Designing a nanobody against an archaeal cupin

A surface that mixes oily side chains with charges of both signs poses a chemical problem: covering it displaces water, which suits nonpolar groups but can leave polar ones without partners. The target here, a cupin domain-containing protein from Thermoprotei, presents such a site, built from strands and loops.

Target sequence: MSRKEVRVVKVNDVDAVIPLMCDVKGFKVKRLITKGRENSDKLMLGVCFVEPRAKGYRWSFTDKDEVYYVLRGRLRLKWDGNAVEFSEGDAVYLPAGYSYELENLSDEEAVIVYVLTPPIE

Starting nanobody: QVQLQESGGGLVQAGGSLRLSCAASGSINSDYYMGWYRQAPGKQREFVAISHGKDTFYAGSVKGRFTISRDNAKNTVYLQMNSLEPEDTAVYYCNVKNTKESYWGQGTQVTVSA

Folding the sequences together gives this model.
Amino acid sequence: MSRKEVRVVKVNDVDAVIPLMCDVKGFKVKRLITKGRENSDKLMLGVCFVEPRAKGYRWSFTDKDEVYYVLRGRLRLKWDGNAVEFSEGDAVYLPAGYSYELENLSDEEAVIVYVLTPPIE
Amino acid sequence: QVQLQESGGGLVQAGGSLRLSCAASGSINSDYYMGWYRQAPGKQREFVAISHGKDTFYAGSVKGRFTISRDNAKNTVYLQMNSLEPEDTAVYYCNVKNTKESYWGQGTQVTVSA
């Protein structure tokens, strides 16, 4: 394995893409710290952009925890009949093992920093 | 070159179940995403479910009715479809991809009668 180095990734140098694991309308990501490019083997970080009122993205990780930090917007997370709402400045912990669904509750684009551990890519 | 063989489509009454299979030949590994999309007549192709490693991802429209699973030893992905509704009628396409390449199956018709 290559020696790890401090890396700075500028958000404007990364194109927003439809995630490979999700092709649901209204969701795009910029993957900023990854295993493949930055040699980050313990965590992954990116920014998710969610169009106004977009919904229907559902996922489940067997062994990956997530944390969200909301830069802009108001969102709902659902799992197992539960729901929570969160907004700008909030952090959300998403333990592995649940099936989650995310929705943007507002009429403006939502922006979320997300962290995964361990990384998916 | 990756070739995909789909099976398991057909006609079923509402409330019924079907299981789709897609076997991939060629050199693929657990880093490839394998999954399913569908296209109803007159509509755009839409995401259904995808598997990567041990992780699974679903469109909200399938609401816990569909389950994707994967057998890495056979390079095969499955879609178990329960509680089928007429709105699930579509051609279902297998997709295998990574950041550089994307392969599609020929599609299998699923028809759910009222």

All structures and outcomes here come from computation, and none from an experiment. Numbering is sequential along each chain and follows no antibody scheme. Each candidate is made from, and compared with, the best design so far, called the reference, and its mutations carry forward only if it replaces that design.

What does Y58→D/E101→D do to binding?

Prediction: It strengthens binding greatly and becomes the reference. The starting nanobody has no reliable placement on the target. Now binder D58, in CDR2, pairs backbones with target R58, packs against it and forms a salt bridge. Binder D101, in CDR3, makes no consistent contact, so the charge pair is the likelier cause, though neither mutation is tested alone.

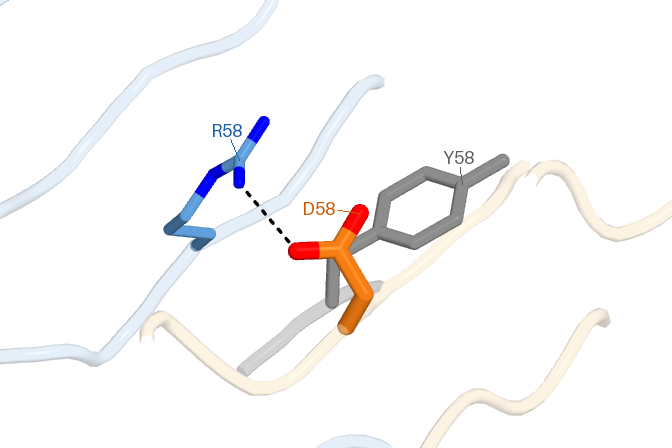
Y58→D beside target R58, with the old side chain gray, the new one orange and the target's residues blue. Throughout, dashed lines are the polar contacts of just the one model drawn; some don't hold up in repeat predictions, and the text doesn't count them.

Would you expect K54→G/F57→S to loosen the binder's hold?

Prediction: No, it tightens it, giving a new reference. In CDR2, binder G54 only grazes target T62, where lysine made a backbone hydrogen bond. Binder S57 keeps phenylalanine's packing against target M21 and W59, loses F61, and adds hydrogen bonds to the backbone of M21 and R58. These may outweigh the losses, which include binder K97's bond to the backbone of target L20.

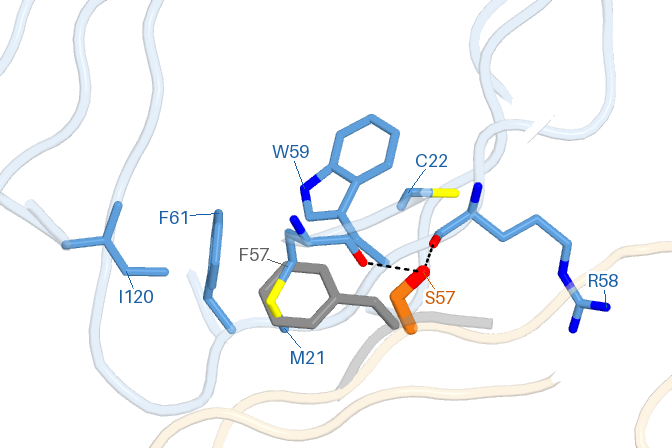
F57→S with target M21, C22, R58, W59, F61 and I120.

Does the nanobody bind worse than the reference after D55→Y/S57→D?

Prediction: Yes, far worse, with no dependable placement. Binder D55, in CDR2, had packed against target F61, hydrogen-bonded to T62 and formed a salt bridge with K64, despite the like charge of D63 nearby. Tyrosine cannot supply that bridge, and aspartate at binder position 57 probably sits poorly against the target's hydrophobic M21 and W59.

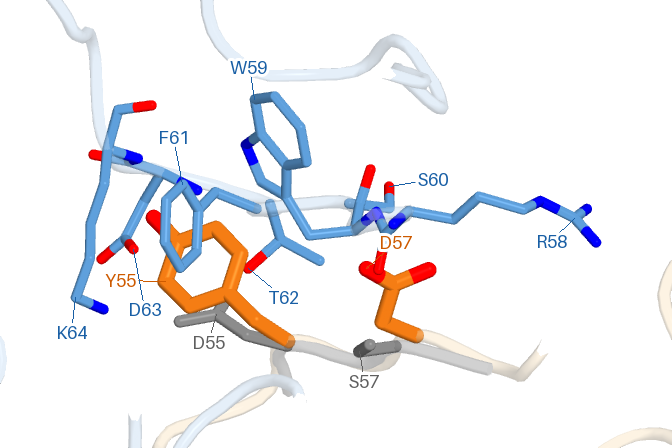
D55→Y/S57→D laid onto the reference pose, with target R58 through K64.

Is the Y33→N/K97→H candidate a poorer binder than the reference?

Prediction: Yes, a much poorer one, lacking a settled pose. Binder Y33, in CDR1, had rested against target L20, M21 and I120 and hydrogen-bonded to E121, while binder K97, in CDR3, lay against target L20. The shorter replacements plausibly leave this oily patch uncovered.

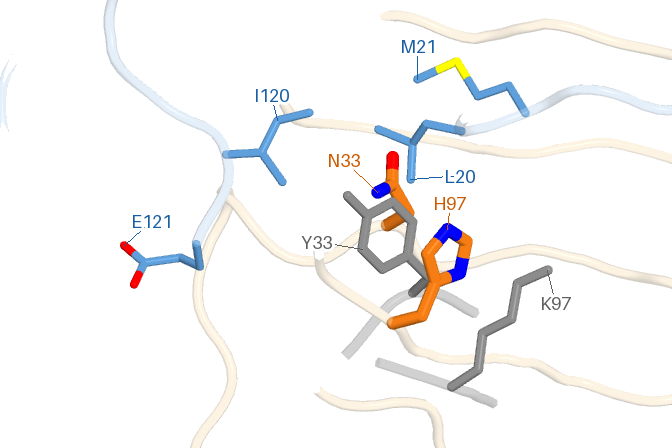
Y33→N/K97→H with target L20, M21, I120 and E121.

Would you keep S57→W/A59→Y or drop it?

Prediction: Keep it; binding improves, and this becomes the reference. Binder W57 gives up serine's hydrogen bonds but extends its packing from target M21 and W59 to F61 and Y57, also hydrogen-bonding to the latter. Binder A59, in CDR2, merely brushed target R58, whereas tyrosine lies against target V24, G56 and Y57. Together the rings probably bury more nonpolar surface.

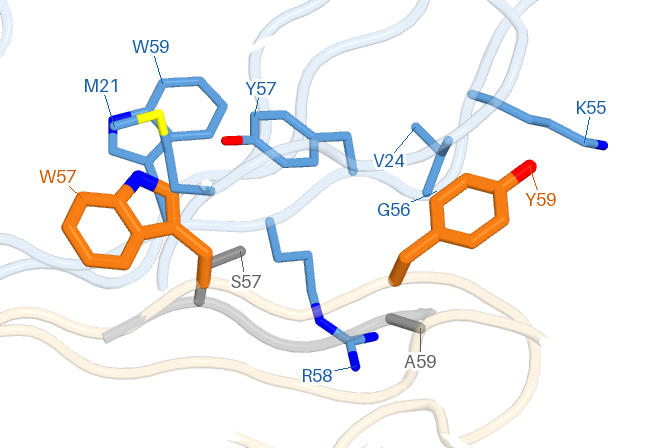
S57→W/A59→Y with target M21, V24 and K55 through W59.

If G54→A/K97→R went into the binder, would the complex be more or less stable?

Prediction: Much less stable. Binder A54 packs against target T62, which glycine only grazed, and binder R97 keeps its contact with target L20 while adding a bond to that backbone. Binder W57 gains target I120, and binder Y59 loses target Y57. These changes, mostly gains, do not explain the drop.

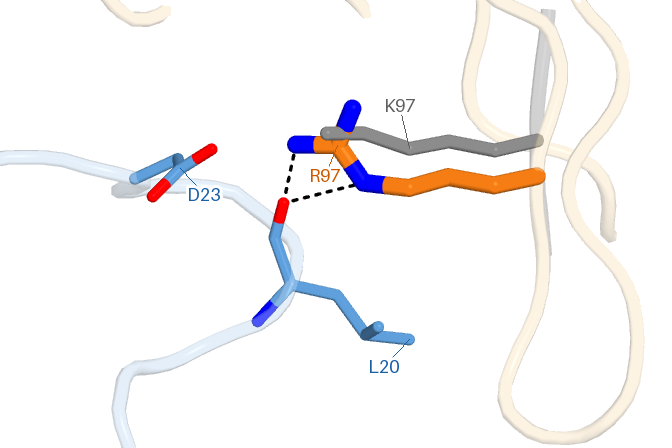
K97→R with target L20 and D23.

What does I50→V/D58→M do to binding?

Prediction: It weakens binding sharply. The shorter valine at binder position 50, in CDR2, loses target M21, and methionine keeps none of aspartate's interactions with target R58. The pose shifts, and binder Y59 parts from target Y57. Losing a nonpolar contact and a charge pair together may let the loop slip.

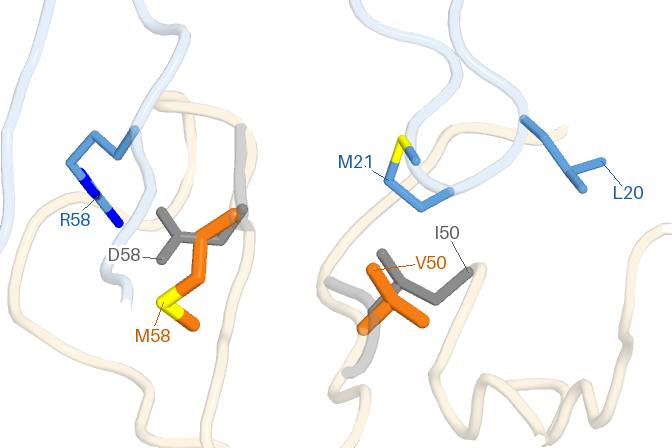
I50→V/D58→M with target L20, M21 and R58.

Would you expect D55→L/W57→I to loosen the hold on the target?

Prediction: Yes, considerably. Binder L55 exchanges aspartate's polar bonds for packing against target L20, W59 and F61. Binder I57 meets target L20, C22 and Y57, abandoning M21, W59 and F61. New contacts form elsewhere, but binder I50 and K97 lose theirs. The rearranged packing apparently cannot replace the original interactions.

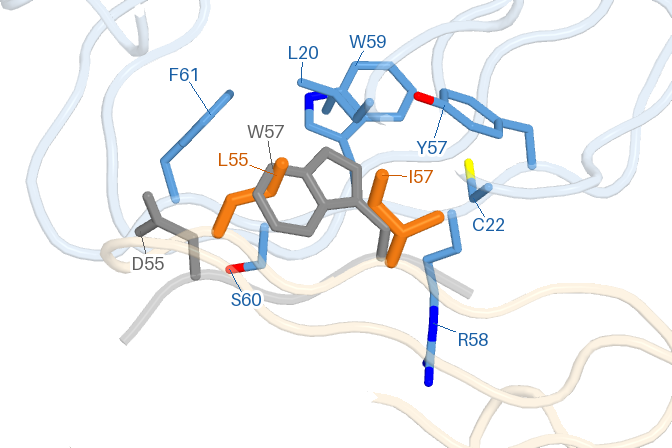
D55→L/W57→I with target L20, C22 and Y57 through F61.

After Y33→L/K97→L, does the nanobody bind worse than the reference?

Prediction: Yes, far worse, and no convincing pose remains. Binder Y33 had covered target L20 and M21, with binder K97 also against that leucine. Both replacements are nonpolar, which suggests that this patch needs reach and shape as well as oiliness.

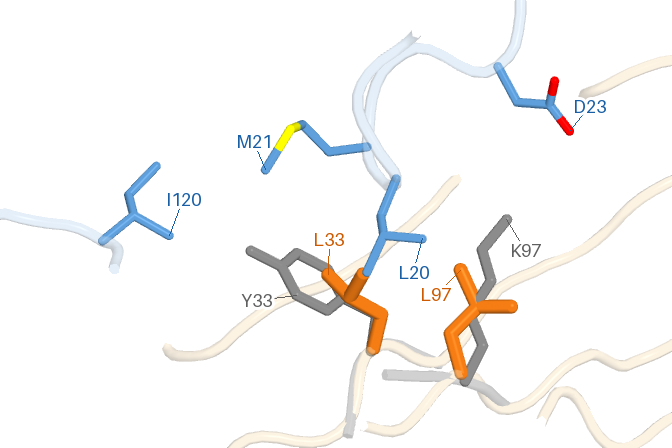
Y33→L/K97→L laid onto the reference pose, with target L20, M21, D23 and I120.

Is the D55→F/D58→Y candidate a poorer binder than the reference?

Prediction: Yes, much poorer, and it cannot be placed reliably. The binder's two aspartates had paired with target K64 and R58. Neutral rings remove both salt bridges and may also crowd the neighboring backbone bonds.

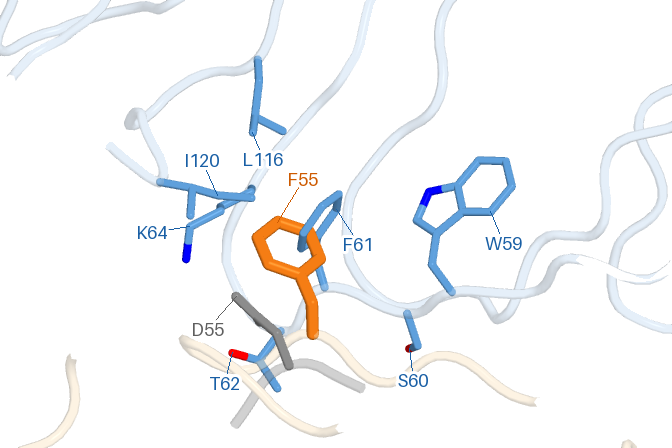
D55→F laid onto the reference pose, with target W59 through T62, K64, L116 and I120.

Would you keep I50→V/D58→G or drop it?

Prediction: Drop it; binding suffers badly. This time binder V50 still reaches target M21. Binder G58 retains the backbone bond to target R58 but loses the packing and salt bridge, while binder Y59 loses target Y57. Backbone pairing alone seems insufficient, although valine may share the blame.

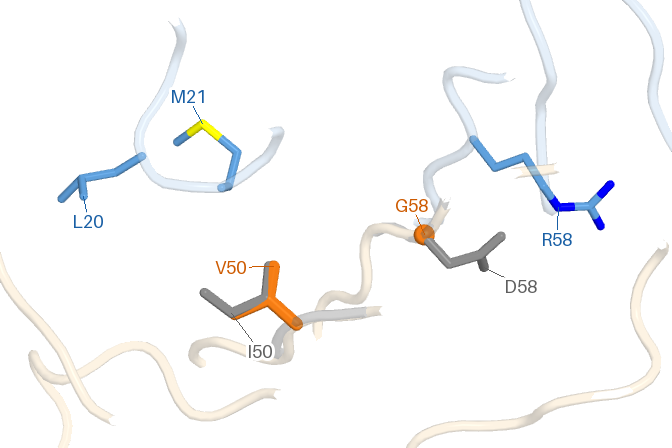
I50→V/D58→G with target L20, M21 and R58.

With W57→F/D58→L in the binder, would the complex be more or less stable?

Prediction: Far less stable. Binder F57 packs against the same residues as tryptophan but lacks its hydrogen bond to target Y57. Binder L58 keeps only the backbone bond to target R58. With so much packing preserved, the missing polar interactions are a plausible cause.

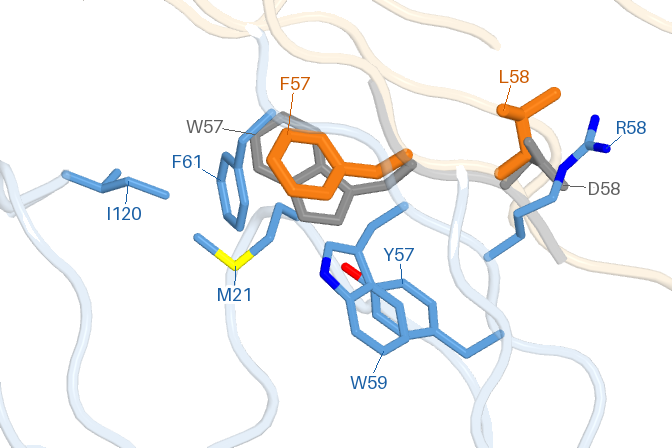
W57→F/D58→L with target M21, Y57, R58, W59, F61 and I120.

What does D55→L/Y59→F do to binding?

Prediction: It weakens binding greatly. The nanobody adopts a different pose, in which its L55 has no stable partner. Binder F59 lies against target L20, M21, F61 and I120, whereas tyrosine covered V24, G56 and Y57. Losing aspartate's bonds to target T62 and K64 may free the loop to move.

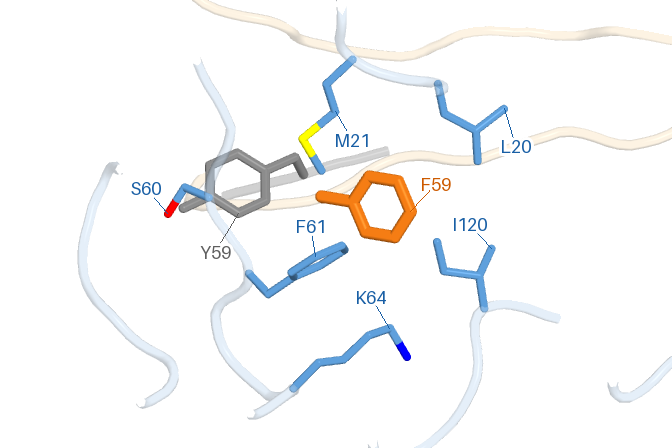
Y59→F, with the old binder laid onto the new pose, beside target L20, M21, S60, F61, K64 and I120.

Would you expect I50→V/D58→Y to loosen the binder's hold?

Prediction: Yes, severely. In an altered pose, binder V50 scarcely reaches target M21, and binder Y58 only skims target S60 instead of engaging R58. Like methionine, glycine and leucine, tyrosine lacks aspartate's charge, a likely common cause, though each comes with a second mutation.

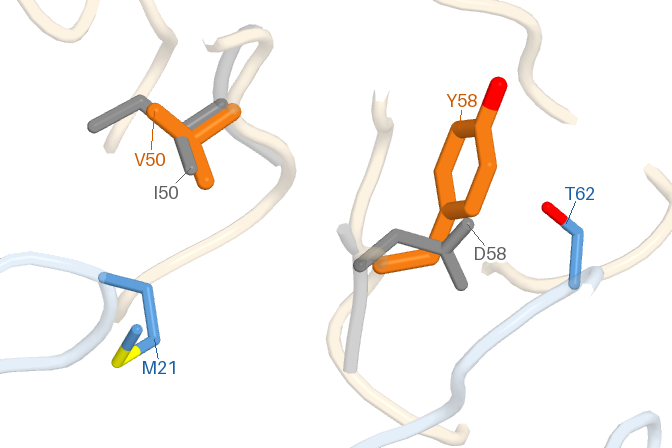
I50→V/D58→Y, with the old binder laid onto the new pose, beside target M21 and T62.

Is the G54→Y/T56→V candidate a poorer binder than the reference?

Prediction: Yes, far poorer. Binder Y54 makes fuller contact with target T62, binder V56 keeps threonine's backbone bond to target S60 and adds packing, and binder W57 gains target I120. The contacts leave the loss unexplained. As with alanine at binder position 54, replacing glycine might strain the loop.

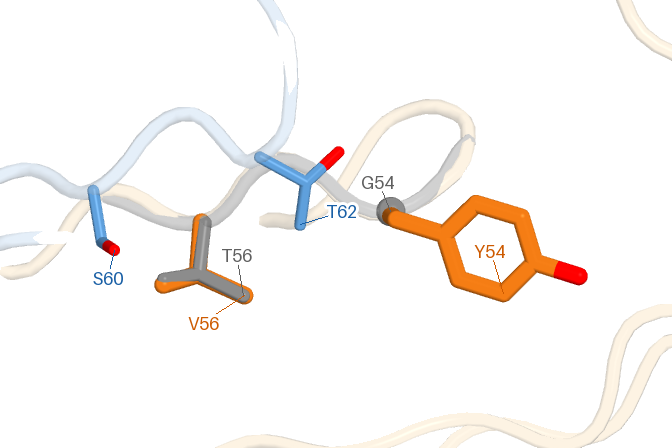
G54→Y/T56→V with target S60 and T62.

Would you keep D55→W/D58→W or drop it?

Prediction: Drop it; binding suffers heavily, and no clear pose emerges. Tryptophan cannot reproduce the aspartates' salt bridges to target K64 and R58, and its bulk probably fits poorly where these short side chains sat.

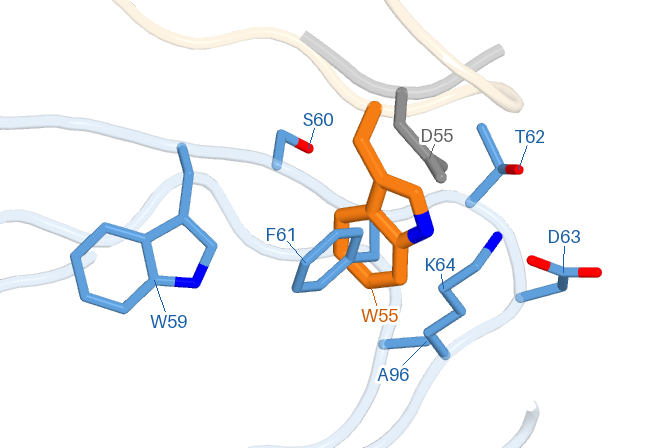
D55→W laid onto the reference pose, with target W59 through K64 and A96.

If Y33→T/N98→L went into the binder, would the complex be more or less stable?

Prediction: Much less stable, with no trustworthy placement. Binder Y33 had packed against target L20 and M21, whereas binder N98, in CDR3, hardly met target L20. The lost ring is the likelier cause, consistent with the asparagine and leucine replacements at binder position 33, though none isolates it.

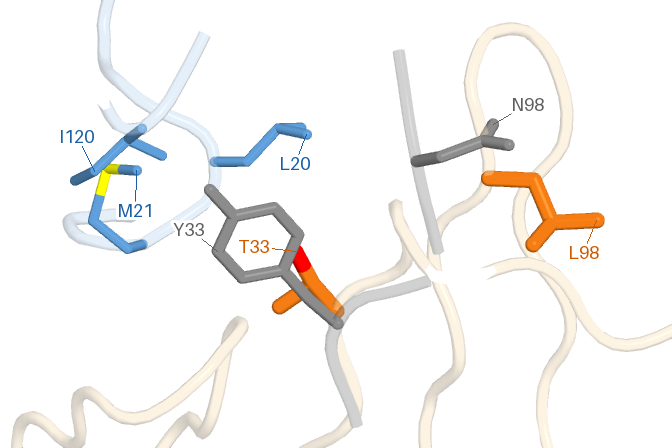
Y33→T/N98→L laid onto the reference pose, with target L20, M21 and I120.

The best design overall comes from the S57→W/A59→Y candidate. It carries K54→G/F57→W/Y58→D/A59→Y/E101→D relative to the starting nanobody and is predicted to bind far better.

Final sequence: QVQLQESGGGLVQAGGSLRLSCAASGSINSDYYMGWYRQAPGKQREFVAISHGGDTWDYGSVKGRFTISRDNAKNTVYLQMNSLEPEDTAVYYCNVKNTKDSYWGQGTQVTVSA

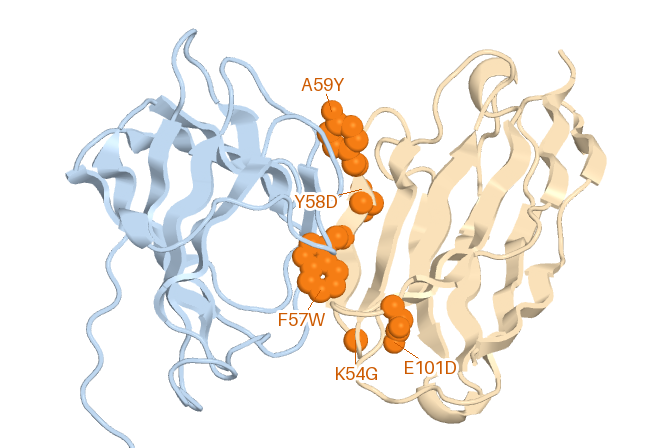
The whole final complex, target pale blue and binder pale orange, with side chains that differ from the start as orange spheres.

The predictions favor a binder whose CDR2 runs along the target's strand, with binder T56, D58 and framework G60 pairing backbones with target S60, R58 and G56. Short acidic side chains suit binder positions 55 and 58, facing target K64 and R58. Large aromatics suit the positions beside them: tryptophan at 57 against target M21, Y57, W59 and F61, and tyrosine at 59 against target V24, G56 and Y57.

Around this core, binder Y33, I50 and K97 cover the target's L20 and M21 patch with a ring and aliphatic chains. In the binder's framework, Y37 hydrogen-bonds to target D23, and binder F47 rests on target D23 and V24, though neither is varied.

Because the mutations come in pairs, individual preferences remain inferences. On that footing, the predictions favor keeping glycine at binder position 54 and lysine at 97, and avoiding neutral replacements for either aspartate, smaller side chains at 33, and extra packing bought at the cost of polar bonds.